The target was the DUF2703 domain-containing protein.

Target sequence: MKVRFFYSEDCPSHDEALERLRKVMGEEGIRDEIEVVRVDSSEDAEKLKFIGSPTLLINGRDIDPPTNPYYALTCRAYRLEDGRISPLPSETMIRKAIRKAAAEGS

Starting minibinder sequence: SPFAKLAKYMANLHKMNEEEFEELVELVKELLDEYDANDVLEIIFAMERMVLRGLPEKEKKKFSKQFNRLMRKVWEEIEKRQ

The predicted pose of the binder on its target:
């Protein structure tokens, strides 16, 4: 599967989010490389359809797809399973997206 | 209303001095004392998008930098209360 991780240097959460992504991939037996992309400008955010840092795409699909996307060089928030708003995606959210992508490939 | 006050601070985030920034952080702390954190966060992010969309490109970077700085303070405050 194709895993892409987008981040902005100004948003501090990205290191922890990347570690979390790697952890869950290992637990699920996914050995594919992660393409890590730094987004440096508002123009690049527009071209890459970057809605905020961090963004995780699996096979081109956002793990928490936005309803009304706005492309910006800022931190994004994730809506967790329990209704909380977090600066980071949960392991459950990441695992669900990985398993969905794996099921679609079988 | 406290959310009208929040909106005024948010609209000027890219132009704030340090005293005004500290006032904004204190306002958010007061909101977190009275309202659910998820509601406060949703409002802050909605205001951020509205302001950022209306800013000239030259000012978007400064606004985003100050917004990310604000959010660092806000996330720290929420964590303390848990």
């Amino acid at each position: 599967m194709k895993v892409r991780f987008f981040y902005s240097e100004d948003c501090p959460s990205h290191d922890e989010a990347l570690e979390r992504l790697r952890k869950v991939m290992g637990e699920e037996g996914i050995r594919d490389e992660i393409e890590v992309v730094r987004v440096d400008s508002s123009e690049d955010a527009e071209k890459l359809k970057f809605i905020g840092s961090p963004t995780l795409l699996i096979n081109g699909r956002d793990i928490d797809p936005p309803t009304n996307p706005y492309y910006a060089l800022t931190c994004r928030a994730y809506r967790l399973e329990d209704g909380r708003i977090s600066p980071l995606p949960s392991e459950t959210m990441i695992r669900k997206a990985i398993r969905k992508a794996a099921a679609e490939g079988s | 209303s406290p959310f009208a006050k929040l909106a005024k601070y948010m609209a000027n985030l890219h132009k704030m001095n340090e005293e005004e920034f500290e006032e904004l952080v204190e306002l958010v702390k007061e909101l977190l004392d009275e309202y659910d954190a998820n509601d406060v966060l949703e409002i802050i992010f909605a205001m951020e998008r509205m302001v950022l969309r209306g800013l000239p490109e030259k000012e978007k970077k400064k606004f985003s930098k100050q917004f990310n700085r604000l959010m660092r303070k806000v996330w720290e405050e929420i964590e303390k209360r848990q």

All structures and binding effects described here were predicted by computation, and none was measured.

## Step 1: K61H and S64A

The binder edits K61H and S64A were together predicted to be beneficial. The starting design could not be placed reliably on the target, whereas the edited one settled with A64, on helix 4, against target L73 and H61 grazing the same residue. Alanine plausibly suited that leucine better than a polar serine did, but neither edit was tested alone. Both were carried forward.

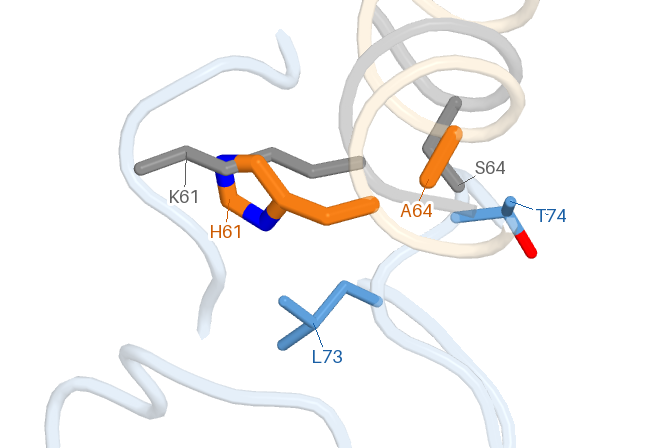
S64A and K61H near target L73 and T74, with old side chains in gray, new ones in orange and target residues in blue. Only one of the repeated predictions is pictured each time, with dashes for its possible hydrogen bonds; the discussion ignores those that don't recur across predictions.

## Step 2: E57K and A64S

Combining E57K with the reversal A64S was predicted to be neutral. Binder E57 had sat near the similarly charged target E43, while K57 only brushed target E46. S64 traded packing against target L73 for a hydrogen bond to its backbone, and binder F67 lost its packing against target T74. Gains and losses may have cancelled, and neither edit was kept.

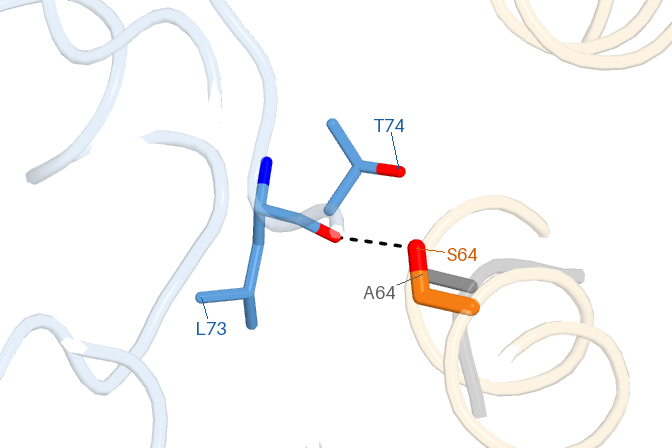
A64S beside target L73 and T74.

## Step 3: E48N and M71I

E48N and M71I were expected to help, and both entered the best design so far. On helix 3, E48 had hydrogen-bonded to and rested against target T74, which the shorter N48 scarcely reached. On helix 4, I71 packed against target C75, where methionine had made no lasting contact. Binder H61 also gained a hydrogen bond to target S42, and binder E57 no longer sat near target E43. Better packing and less repulsion may have outweighed the lost contacts, though the credit could not be divided.

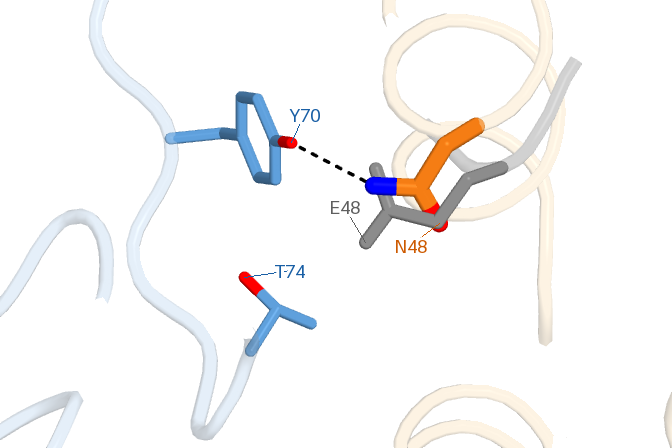
E48N with target Y70 and T74.

## Step 4: N48H and R53Q

The pair N48H and R53Q was predicted to be harmful and was dropped. H48 hydrogen-bonded to target Y70 and T74, while Q53 bonded to the backbone of target N68 and leaned on Y70. Against these gains, binder N68 lost its packing with target D10. The contacts did not clearly explain the result.

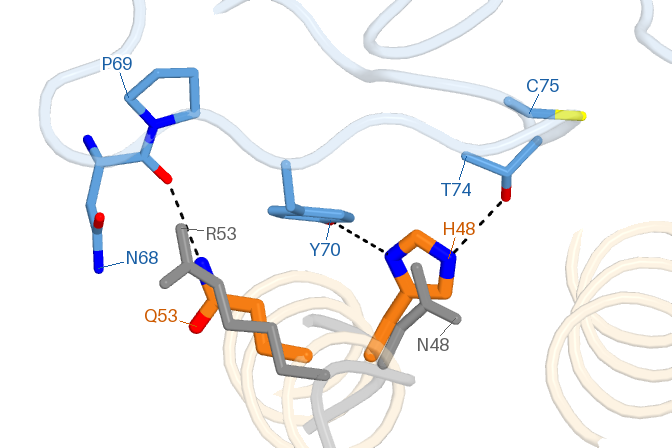
N48H and R53Q among target N68, P69, Y70, T74 and C75.

## Step 5: F67E and I71L

Made together, F67E and I71L were expected to hurt. F67 had lightly touched target C75 and I71 had packed against it, but the variant had no reliable placement and was discarded. A charge beside this nonpolar contact may have been costly, as may leucine's different shape.

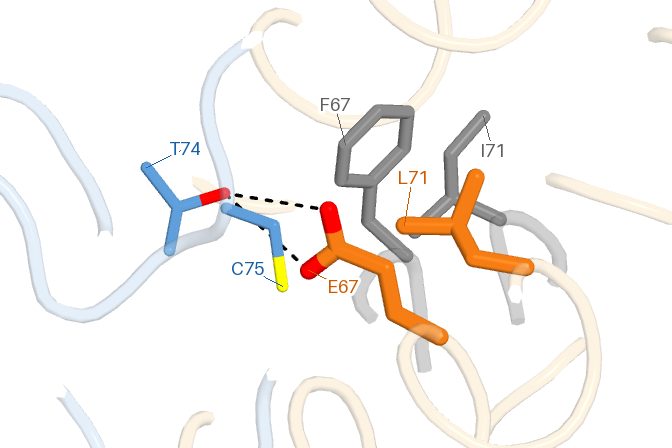
F67E and I71L near target T74 and C75.

## Step 6: A64V

A64V was predicted to be deleterious. A64 had just reached target L73 and T74, and with valine the binder could no longer be positioned with confidence. Since alanine and serine had both been tolerated, the site probably needed a small side chain. Alanine stayed.

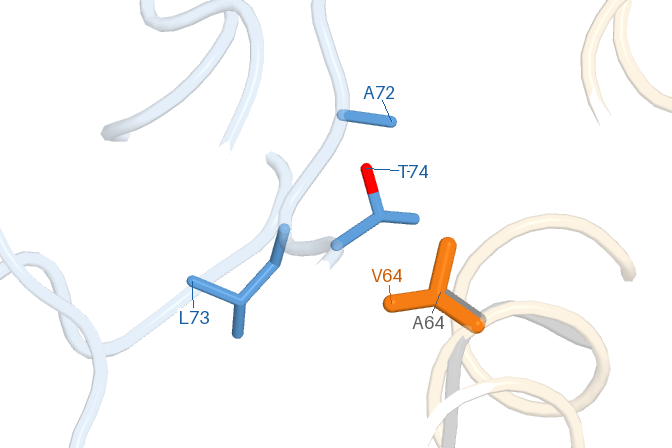
A64V laid onto the earlier design's pose, beside target A72, L73 and T74.

## Step 7: R72A

R72A was predicted to be harmless but offered no clear gain, so arginine remained. The edit removed a hydrogen bond from helix 4 to the backbone of target D10. Elsewhere, binder H61 lost its bond to target S42, while binder K60 bonded to target Y70 and binder A64 packed against target L73, perhaps in compensation.

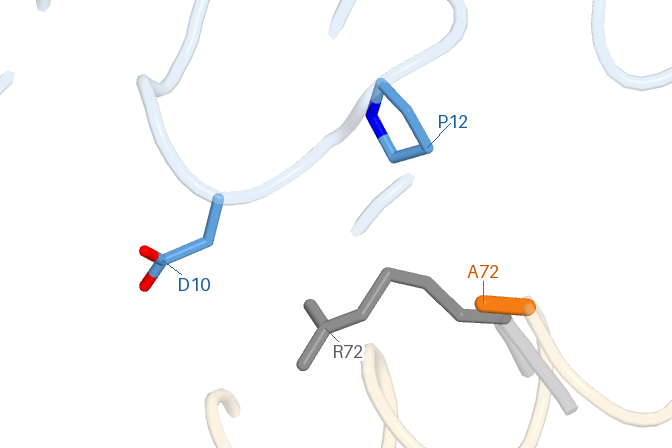
R72A with target D10 and P12.

## Step 8: F45I and N48L

F45I with N48L was expected to hurt severely. On helix 3, F45 had lain against target R76 and A77, and N48 had grazed target T74. The variant lacked a dependable binding position and was set aside, with no way to tell from this step which edit was responsible.

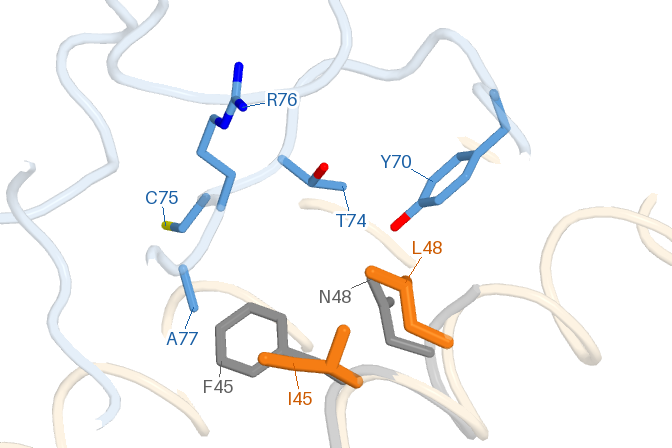
F45I and N48L laid onto the earlier design's pose, near target Y70, T74, C75, R76 and A77.

## Step 9: L41W

L41W was predicted to be highly beneficial and was carried forward. On helix 3, L41 had packed against target I85. Tryptophan preserved that contact, extended to target P87 and hydrogen-bonded to the I85 backbone. Its broad ring and NH donor, both absent from leucine, probably explained the gain. Binder F45 also reached target I85, and binder N48 bonded to target T74, although some helix 4 contacts disappeared, including the bond from H61 to target S42.

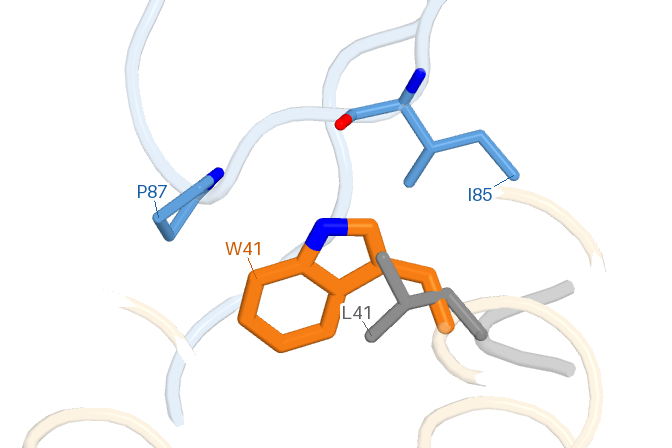
L41W beside target I85 and P87.

## Step 10: F45I

On its own, F45I was predicted to be strongly deleterious. F45 had spanned target C75, R76, A77 and I85, and with isoleucine no trustworthy complex emerged. A shorter, branched side chain apparently could not replace the flat ring, which suggested that this edit could have accounted for step 8. Phenylalanine was retained.

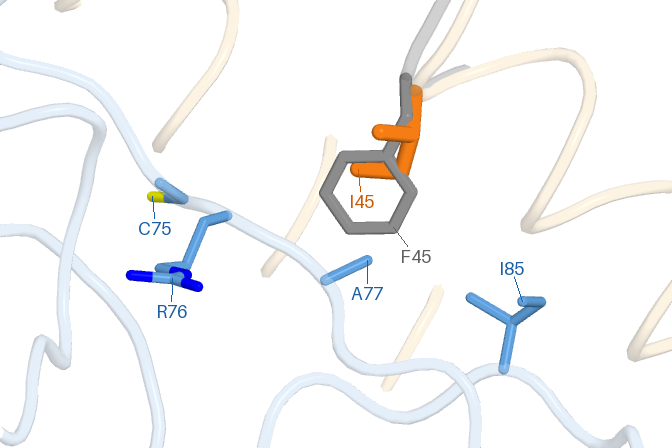
F45I among target C75, R76, A77 and I85.

## Step 11: F45M

F45M was expected to hurt greatly and was not kept. Methionine left the patch that phenylalanine had covered and lay against target T74 as the binder shifted. Binder W41 picked up target R76 and A77, but binder N38 lost its hydrogen bonds to the backbone of target G83 and I85. The rigid ring seemed to hold helix 3 in register as a flexible chain could not.

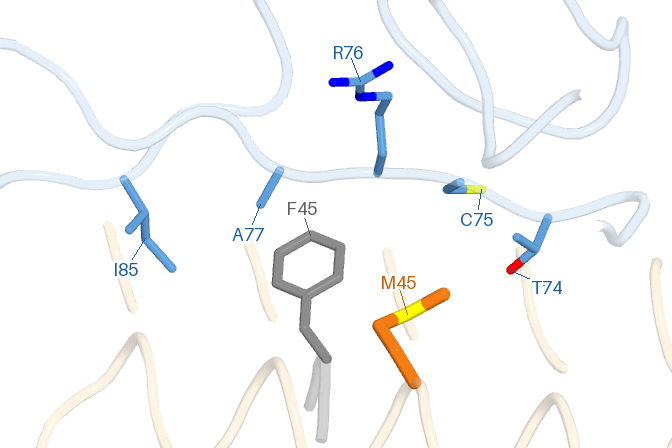
F45M with target T74, C75, R76, A77 and I85.

## Step 12: R53Q

Tried alone, R53Q was predicted to be helpful, and it joined the best design so far. Neither side chain at this helix 3 position touched the target consistently, so the contacts offered no explanation. The result pointed to N48H as the liability in step 4, although the binder had since changed.

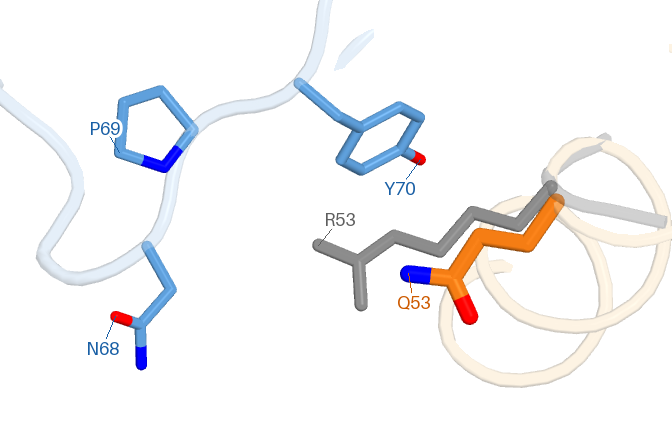
R53Q near target N68, P69 and Y70.

## Step 13: A37P and N48M

A37P plus N48M was predicted to be very harmful, and both were discarded. Methionine still packed against target T74 but gave up asparagine's hydrogen bonds to target Y70 and T74. Binder position 37 had no stable target contact either way, yet nearby N38 and W41 lost bonds to the backbone of target G83 and I85, respectively. Proline may have distorted that part of helix 3, but its effect could not be separated from methionine's.

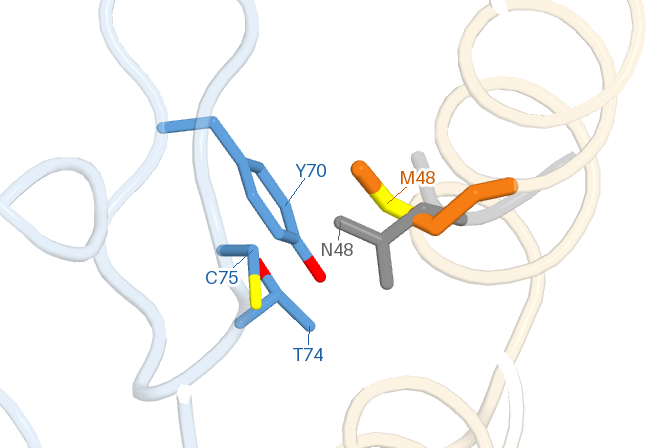
N48M beside target Y70, T74 and C75.

## Step 14: I71W

I71W was expected to hurt badly, so isoleucine stayed. I71 had nestled among target P12, C75 and P87, whereas the tryptophan variant found no convincing placement. The space was probably too tight for so large a ring.

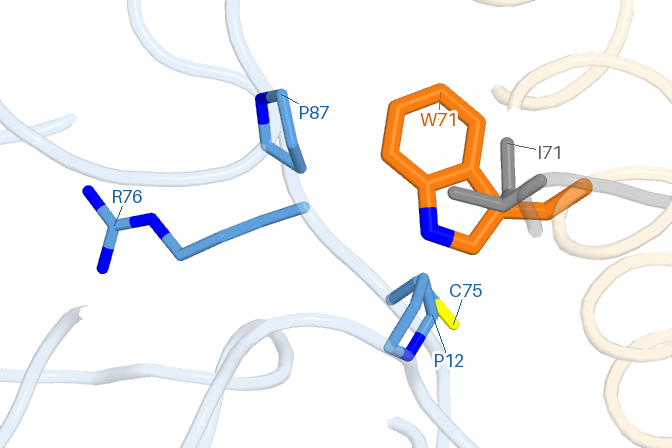
I71W among target P12, C75, R76 and P87.

## Step 15: F45Y

F45Y was predicted to be strongly deleterious and was rejected. Tyrosine maintained the packing against target R76, A77 and I85 and even added a hydrogen bond to the R76 backbone, so the contacts did not account for the loss. One possibility was that stripping water from the hydroxyl cost more than the new bond repaid.

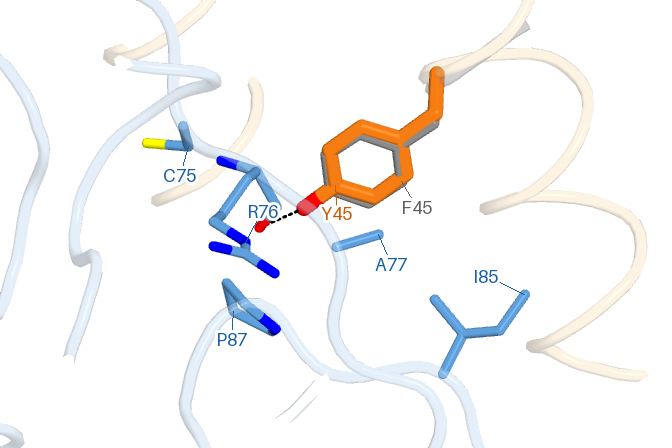
F45Y with target C75, R76, A77, I85 and P87.

## Step 16: F67Y and I71F

Together, F67Y and I71F were predicted to be harmful. Y67 rested against target T74 as before, and F71 added target R76 and A77 to isoleucine's contacts. However, binder N38 and W41 lost their hydrogen bonds to the backbone of target I85. Extra bulk on helix 4 may have disturbed the seating of helix 3, and neither edit was adopted.

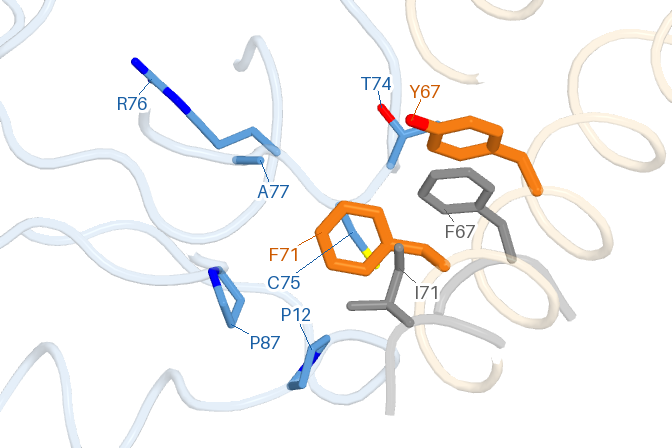
I71F and F67Y near target P12, T74, C75, R76, A77 and P87.

## Step 17: E42R

The charge reversal E42R was expected to hurt. On helix 3, E42 had formed a salt bridge with target R79. Arginine still lay against target I85 and bonded to the backbone of target G83, but the salt bridge vanished, as did binder N38's bond to G83. A negative charge evidently suited this spot better, and glutamate was kept.

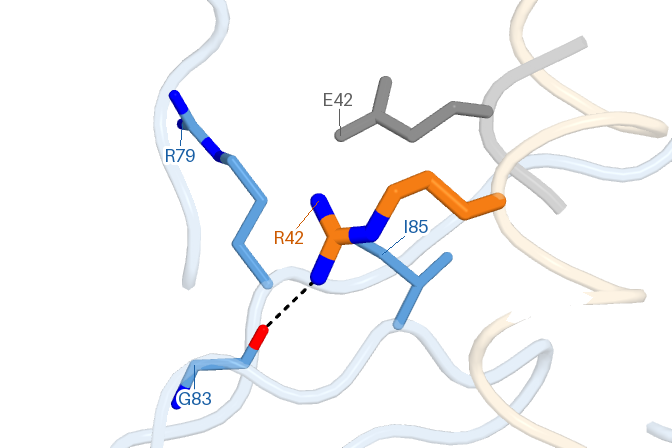
E42R beside target R79, G83 and I85.

## The final design and the target's preferences

The best design overall came from step 12 and carried L41W, E48N, R53Q, K61H, S64A and M71I. It was predicted to bind far better than the start, with a confidently modelled interface.

Final sequence: SPFAKLAKYMANLHKMNEEEFEELVELVKELLDEYDANDVWEIIFAMNRMVLQGLPEKEKHKFAKQFNRLIRKVWEEIEKRQ

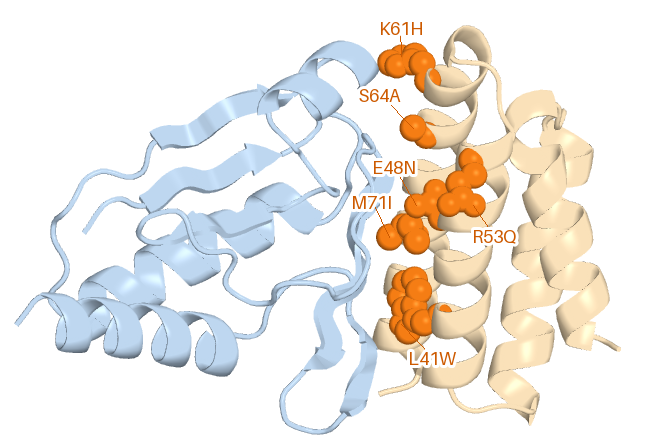
The whole final complex, with the target in pale blue, the binder in pale orange and side chains that differ from the start as orange spheres.

On binder helix 3, the predictions favored tryptophan at 41 against target I85 and P87, and phenylalanine at 45 over target R76, A77 and I85. Polar residues flanked these rings: N38 bonded to the backbone of target G83 and I85, an acidic residue at 42 paired with target R79, and N48 bonded to target Y70 and T74.

On helix 4, they favored a small residue at 64 and isoleucine at 71, among target P12, C75 and P87. Binder N68 bonded to the backbone of target L73 and C75, and binder W75 covered the patch around target P12 and L88, though neither was varied.

The predictions argued against isoleucine, methionine or tyrosine at binder position 45, valine at 64, tryptophan at 71 and arginine at 42. They also disfavored variants that gained new contacts at the expense of the hydrogen bonds from binder N38 and W41 to the target's backbone.